# Changes to a minibinder against trigger factor

The target is trigger factor from Eubacteriales.

Target sequence: MPPIAVKNYKGVAVEWVKNEASAENEDMAMREAILDQVLAANDIQVPQNLVDHEITRMVMELKHKKKYGSMMFGGYSDFMEGELADPRERFREEAFKLVKTRIVLEGIIAAENFEVSKAELEEEAKVIAVRQQLPVGMVKEFLGEDLELLRDDVLVRKAMDLVCASAVIKEETLLPPVFQR

Starting binder: MNKEEKKILKALIRILLSYALKELRKKAFEAAGDDPEEVIAIYDKGREEIYDVADELLELIEEN

The predicted pose of the binder on its target:
């Protein structure tokens, strides 16, 4: 599928309220909120057949998770999470969001012409090594010394970093009680 | 194999599965062009083969 032209992905505005009860990884939640604004700003057609295929993939991954452990790392999985507790309706919503995210980020990658350095590929390999509890040298030997298999993951990371770095975060801080009216 | 060696090999199987499936999807899109049904057909066939290999490797690890 060829990349589509995307716009409205730099400088997106996000209102953010600290909520200690809502998330243990506030940075990930903020990055997801920024992504949600970018998705909302880009009115693109998402092919239903791709969403159906993604639902099928999510079901198969859930089936195999017990046998292999989590296979979600790198690329879109760094900021997308699957929900396992209520699969039917949540898979559809999550699959749609994932497919739309792929289309939009691939459009950003095409528009920005990012370059991927060897150092960036090596840093991505270190992330894998930490997550899998392996020496990074072993990961690099397994994936190939040029690490080209990681190129697309680095490109997705650069696109997401650009979106988040350019976002306008308007944080609402709780004032002392006397001022909270 | 000892417990640590089995852990390492299972982690490598997870990496294999992750990147093999990612590469399969990329190639399915390249082969199918604008036809989502063809993307699905190519991906589903390759996925079955990839999991068959992974299952065999896991069995060998557990048996040794």
């Amino acid at each position: 599928m060829p990349p589509i032209a995307v716009k409205n992905y730099k400088g997106v505005a996000v209102e953010w309220v600290k909520n200690e009860a809502s998330a243990e990884n506030e940075d990930m939640a903020m990055r997801e909120a920024i992504l949600d604004q970018v998705l909302a700003a880009n009115d693109i057609q998402v092919p239903q057949n791709l969403v159906d295929h993604e639902i099928t993939r999510m079901v198969m991954e859930l089936k195999h998770k017990k046998k292999y452990g989590s296979m979600m790392f790198g690329g879109y999985s760094d900021f997308m999470e699957g929900e396992l507790a209520d699969p039917r309706e949540r898979f559809r919503e999550e699959a749609f969001k994932l497919v739309k995210t792929r289309i939009v980020l691939e459009g950003i990658i095409a528009a920005e012409n990012f370059e991927v350095s060897k150092a960036e590929l090596e840093e991505e390999a270190k992330v894998i090594a930490v997550r899998q509890q392996l020496p990074v040298g072993m990961v690099k030997e397994f994936l190939g010394e040029d690490l080209e298999l990681l190129r697309d993951d680095v490109l997705v990371r650069k696109a997401m970093d650009l979106v988040c770095a350019s976002a306008v975060i308007k944080e609402e801080t709780l004032l002392p009680p006397v001022f909270q009216r | 194999m000892n417990k640590e060696e089995k852990k390492i090999l299972k982690a490598l199987i997870r990496i294999l599965l992750s990147y093999a499936l990612k590469e399969l999807r990329k190639k399915a899109f390249e082969a199918a062009g604008d036809d989502p049904e063809e993307v699905i057909a190519i991906y589903d066939k390759g996925r079955e083969e990839i999991y068959d290999v992974a299952d065999e490797l896991l069995e060998l690890i557990e048996e040794n």

All structures and binding outcomes here come from computation, not experiment.

## p.Leu17Lys

Q: Binder Leu17, in helix 1, packs against target Tyr68 and Met71. How does lysine fare?

A: Predicted affinity is lower. Lys17 finds no stable partner, the pose shifts, and binder Ile13 and Arg14 leave target Tyr68. A charge probably suits this hydrophobic patch poorly.

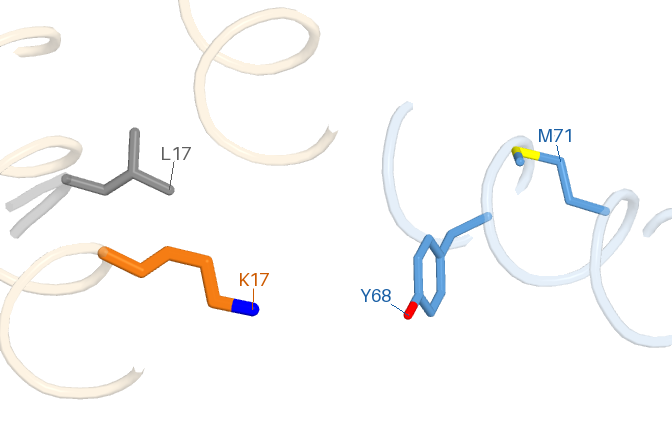
p.Leu17Lys beside target Tyr68 and Met71, with the old side chain gray, the new one orange and target residues blue. The close-ups each come from a single predicted structure, whose polar contacts are dashed; the text goes by what most predictions agree on, which may be fewer bonds.

## p.Ala11Val

Q: Ala11, in the binder's first helix, rests on target Leu134. What does valine do?

A: The mutant scores far below the parent, and no reliable pose emerges. The site may lack room for a branched side chain.

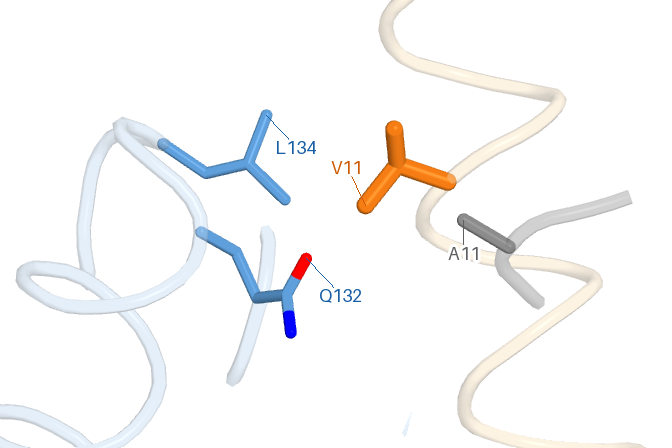
p.Ala11Val with target Gln132 and Leu134.

## p.Arg47Val

Q: Binder Arg47, in helix 2, lies against target Met60. How does valine compare?

A: The change is computed to be favorable, and this mutant becomes the parent. Val47 keeps the contact, while binder Arg25 and Ala28 gain packing on target Arg57 and His53, respectively. A compact, uncharged group plausibly suits methionine better.

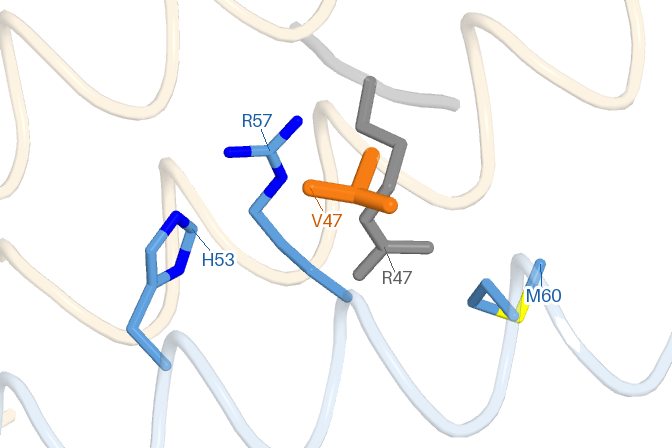
p.Arg47Val with target His53, Arg57 and Met60.

## p.Leu58Ile

Q: Leu58, late in binder helix 2, touches target Lys67 and Tyr68. Does its isomer make a difference?

A: The mutant scores about level with the parent, which stays. Ile58 has no lasting contact, but gains elsewhere, including a backbone hydrogen bond between binder Leu21 and target Arg57, may compensate.

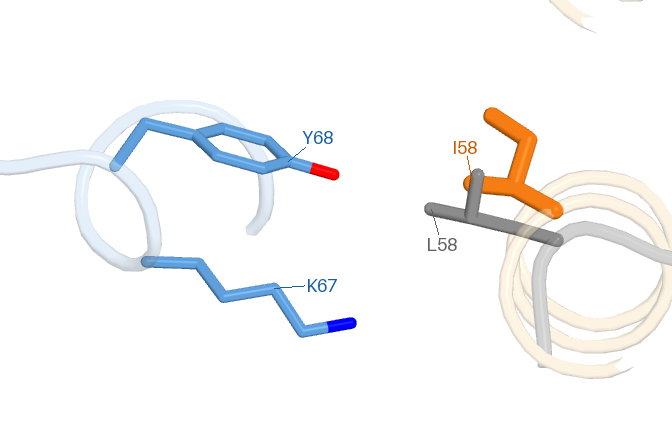
p.Leu58Ile with target Lys67 and Tyr68.

## p.Tyr43Asn + p.Glu59Asp

Q: In binder helix 2, Tyr43 grazes target His53 and Glu59 has no regular partner. What follows from shortening both?

A: The mutant is superior by the score, and both changes carry forward. Asn43 hydrogen-bonds to target His53 and the backbone of target Asn49, while Asp59 stays free. Those bonds are a plausible cause, though the changes come together.

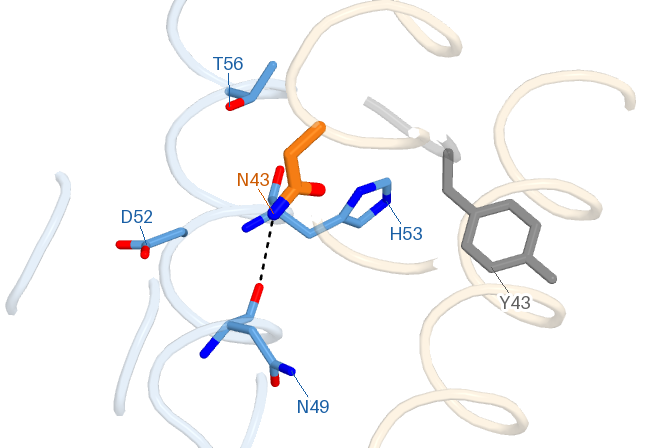
p.Tyr43Asn with target Asn49, Asp52, His53 and Thr56, the old binder overlaid on the new pose.

## p.Leu12Asp + p.Phe29Leu

Q: In helix 1, binder Leu12 meets target Leu134 and Phe142. Binder Phe29 packs on target Leu50, Arg102, Ile103 and Glu106, and bonds backbone to backbone with target Met1. How does the pair fare?

A: Predicted affinity is much lower. Asp12 retains only Phe142, and Leu29 merely brushes the target. A carboxylate among hydrophobic groups, the missing ring, or both could be responsible.

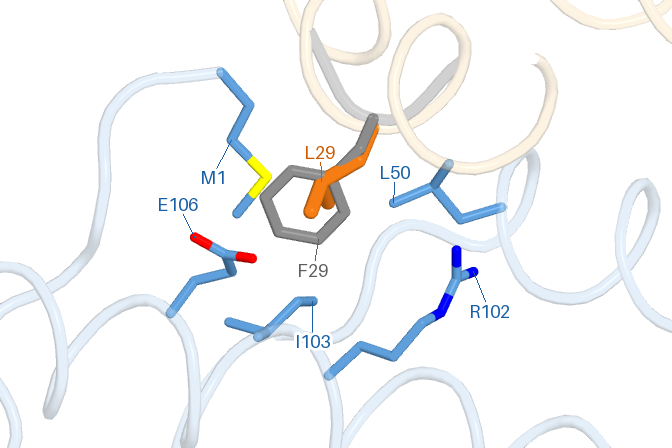
p.Phe29Leu with target Met1, Leu50, Arg102, Ile103 and Glu106.

## p.Arg25Lys + p.Asp55Asn

Q: Binder Arg25 (helix 1) salt-bridges target Glu54 and packs on target His53, Arg57 and Arg102. Binder Asp55 (helix 2) salt-bridges target Lys67 and hydrogen-bonds to target Tyr68. What do these conservative changes do?

A: The mutant scores below the parent. Lys25 keeps its bridge but stops packing on the arginines, whose like charges remain close. Neutral Asn55 bonds to target His64 but forfeits the Lys67 bridge. Either loss may matter.

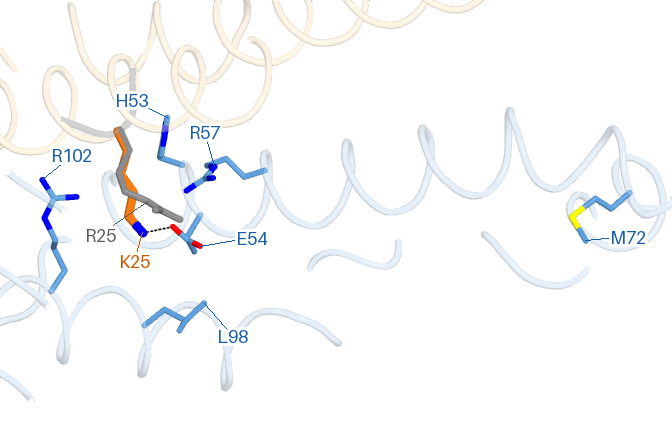
p.Arg25Lys with target His53, Glu54, Arg57 and Arg102.

## p.Gly33Leu + p.Tyr51Glu

Q: Binder Gly33, in the loop, skims target Met1, while binder Tyr51, in helix 2, spans target Met60, His64 and Tyr68. What is the outcome?

A: The pair is computed to be strongly unfavorable. Leu33 packs on Met1, but Glu51 reaches only His64, and the bridge from binder Arg25 to target Glu54 disappears. Lost aromatic packing may contribute, as may lost loop flexibility.

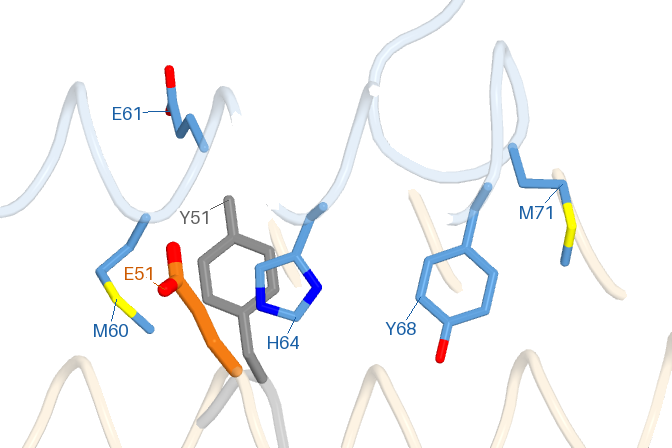
p.Tyr51Glu with target Met60, His64 and Tyr68.

## p.Tyr51Asn + p.Leu58Tyr

Q: Along binder helix 2, Tyr51 contacts target Met60, His64 and Tyr68, and Leu58 contacts target Lys67 and Tyr68. What if the ring moves from 51 to 58?

A: The mutant is far inferior by the score. Asn51 keeps Met60 and hydrogen-bonds to His64 but misses Tyr68, while Tyr58 touches only Tyr68. The new ring apparently cannot stand in for the old, though neither change is isolated.

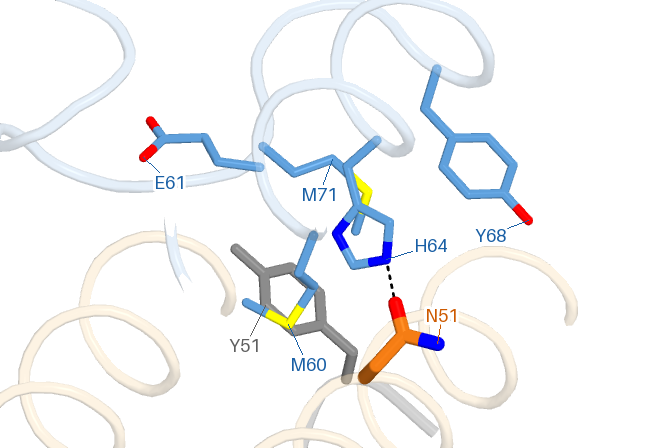
p.Tyr51Asn with target Met60, His64 and Tyr68.

## p.Ser18Arg + p.Ala28Pro

Q: In binder helix 1, Ser18 has no consistent contact and Ala28 sits against target His53. How do arginine and proline fare?

A: Predicted affinity falls sharply. Arg18 gains a salt bridge to target Asp153, and Pro28 still meets His53. Proline lacks the amide hydrogen a helix needs, so distortion is possible, but arginine cannot be cleared.

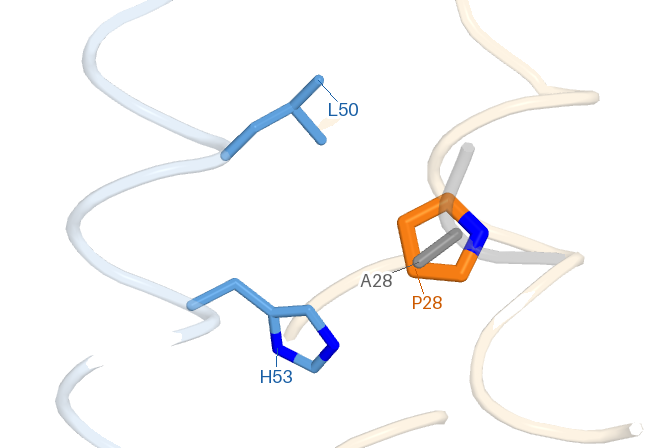
p.Ala28Pro with target Leu50 and His53.

## p.Ala31Gly

Q: Binder Ala31, near the end of helix 1, only brushes target Met1. What does removing its methyl do?

A: The change is computed to be unfavorable. Gly31 brushes Met1 too, so its own contacts explain little. Glycine may loosen the helix, and binder Ala28 does lose target His53.

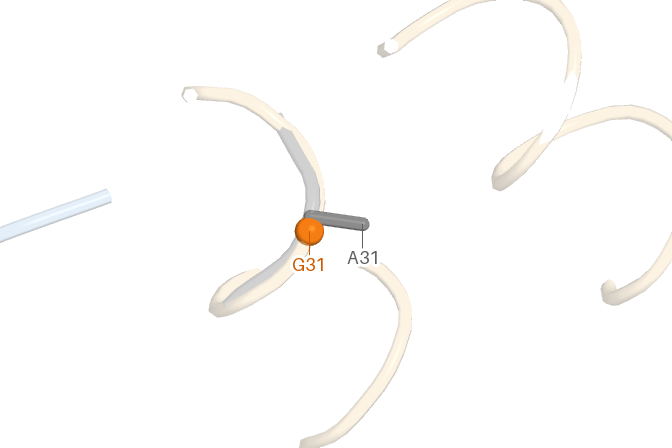
p.Ala31Gly, with no target residue near enough to draw.

## p.Asn43His

Q: Binder Asn43, in helix 2, hydrogen-bonds to target Asn49 and His53. How does histidine compare?

A: It scores far below the parent. His43 loses both bonds and only grazes His53, as tyrosine does. The site seems to prefer a small amide to a ring.

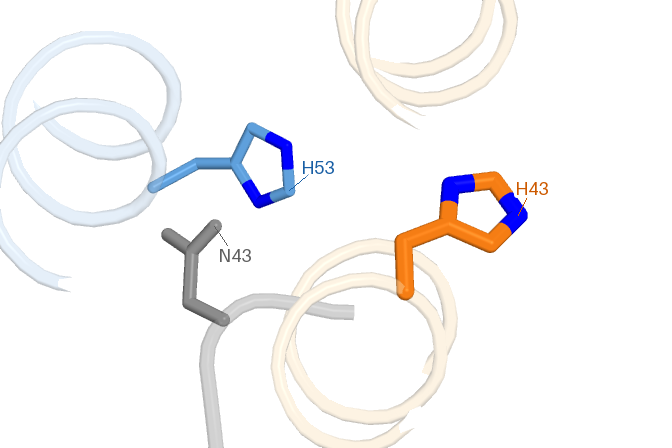
p.Asn43His with target His53, the old binder overlaid on the new pose.

## p.Val39Tyr + p.Ala54Leu

Q: In binder helix 2, Val39 touches target Asn49, and Ala54 packs on target Tyr68 with a backbone hydrogen bond. What does added bulk do?

A: The mutant is greatly inferior by the score. Tyr39 moves to target Leu50, Leu54 keeps the packing without the bond, and binder helix 1 loses contacts with target His53 and Arg57. Either larger residue may pry the surfaces apart.

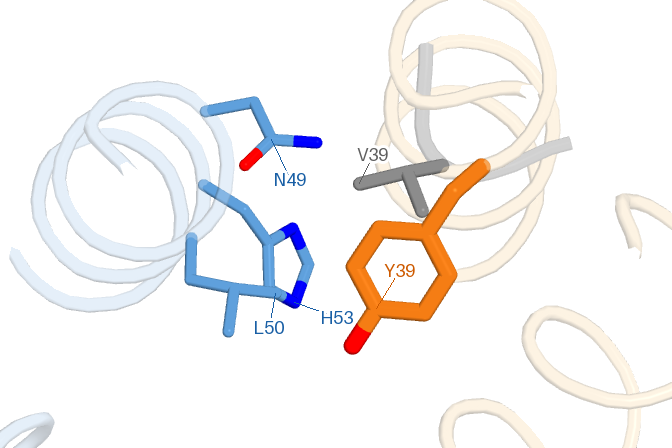
p.Val39Tyr with target Asn49, Leu50 and His53.

## p.Ile15Ala + p.Ala31Val

Q: In helix 1, binder Ile15 nestles among target Ile128, Gln132, Phe142 and Leu143, while binder Ala31 skims target Met1. How does this mutant score?

A: Predicted affinity is far lower. Ala15 reaches only Phe142, and Val31 has no stable contact. An underfilled hydrophobic pocket is a likely cause, though valine may also strain the helix.

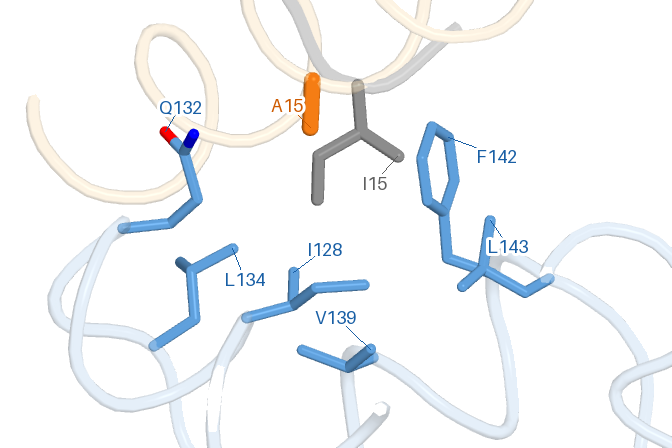
p.Ile15Ala with target Ile128, Gln132, Phe142 and Leu143.

## p.Tyr51Met

Q: Binder Tyr51 lies across target Met60, His64 and Tyr68. What does methionine do in this helix 2 position?

A: The change is computed to be strongly unfavorable. Met51 keeps Met60 and His64 and adds target Glu61, but both it and binder Leu17 lose Tyr68. This lone change suggests that hydrophobicity cannot replace tyrosine's shape and reach.

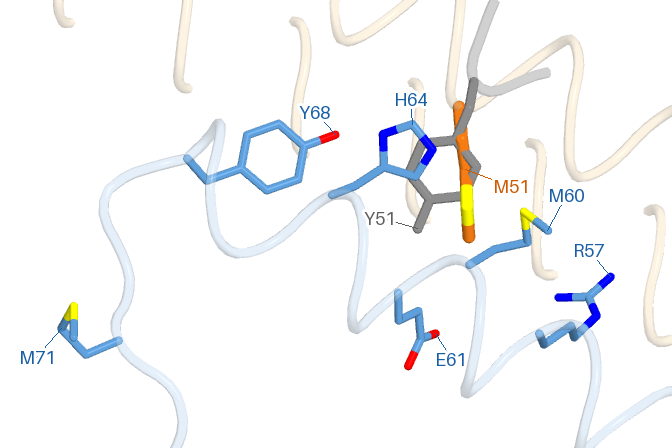
p.Tyr51Met with target Met60, Glu61, His64 and Tyr68.

## p.Asp35Lys + p.Leu58Ile

Q: Binder Asp35, in the loop, has no steady partner, and binder Leu58, in helix 2, touches target Lys67 and Tyr68. What do these changes yield?

A: The mutant scores above the parent and replaces it. Lys35 stays free, Ile58 keeps Tyr68, and binder Ala32 gains a backbone hydrogen bond to target Asn49. Ile58 alone is neutral in an earlier parent, hinting at a role for Lys35, but the contacts give no clear explanation.

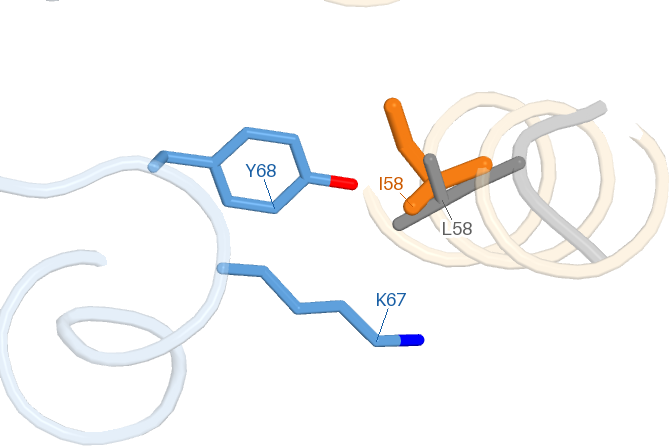
p.Leu58Ile with target Lys67 and Tyr68.

## p.Phe29Met + p.Tyr51Phe

Q: Binder Phe29 (helix 1) packs on target Leu50, Arg102 and Ile103, and binder Tyr51 (helix 2) on target Met60, His64 and Tyr68. How does this pair compare?

A: Predicted affinity is lower. Met29 preserves its partners. Phe51 adds target Glu61 and a backbone bond to His64 but loses Tyr68, like every other replacement here. Tyrosine's hydroxyl may matter, although Met29 could share the cost.

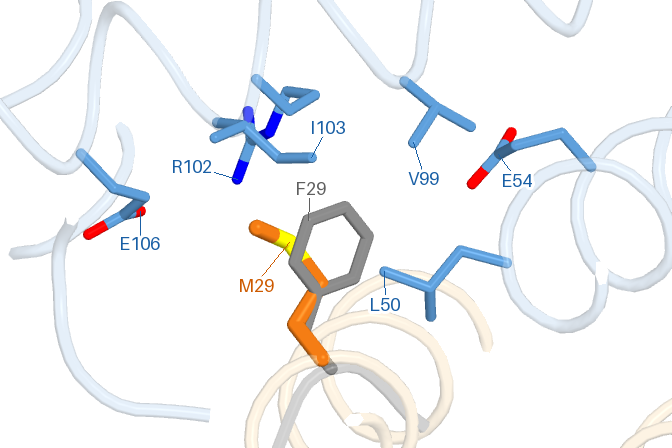
p.Phe29Met with target Leu50, Arg102 and Ile103.

## What this target wants

The best design combines p.Asp35Lys + p.Tyr43Asn + p.Arg47Val + p.Leu58Ile + p.Glu59Asp. It scores far above the start, with a confidently modelled interface in which binder Asp59 now salt-bridges target Lys67.

Final binder: MNKEEKKILKALIRILLSYALKELRKKAFEAAGDKPEEVIAINDKGVEEIYDVADELIDLIEEN

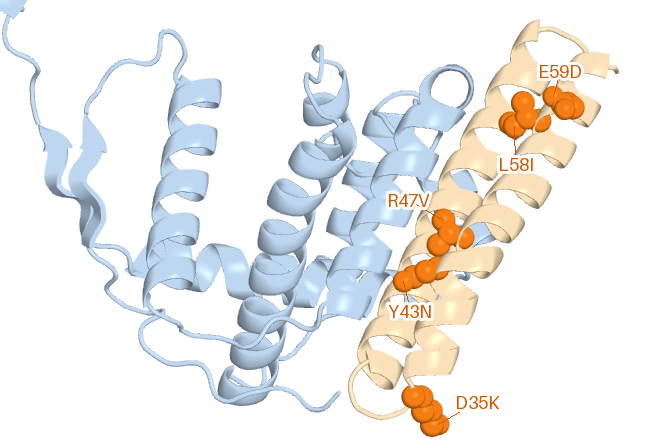
The final complex, target pale blue and binder pale orange, with side chains that differ from the start as orange spheres.

In binder helix 1, the predictions favor small Ala11 against target Leu134 and hydrophobic Leu17 against target Tyr68. Paired changes also support keeping binder Leu12 and Ile15 in the hydrophobic patch around target Phe142, and binder Phe29 against target Leu50 and Ile103. Binder Lys22, Arg25 and Lys26 supply positive partners for target Asp153, Glu54 and Asp152, respectively.

In helix 2, they favor the binder's Asn43 amide at target Asn49 and His53, its compact Val47 on target Met60, and its Tyr51 across target Met60, His64 and Tyr68. Less certainly, they favor an acid at binder 55 near target Lys67.

They disfavor branching at binder position 11, lysine at 17, glycine at 31, a ring at 43 and replacement of Tyr51. On evidence from pairs only, they also disfavor proline at 28 and added bulk at 39 and 54.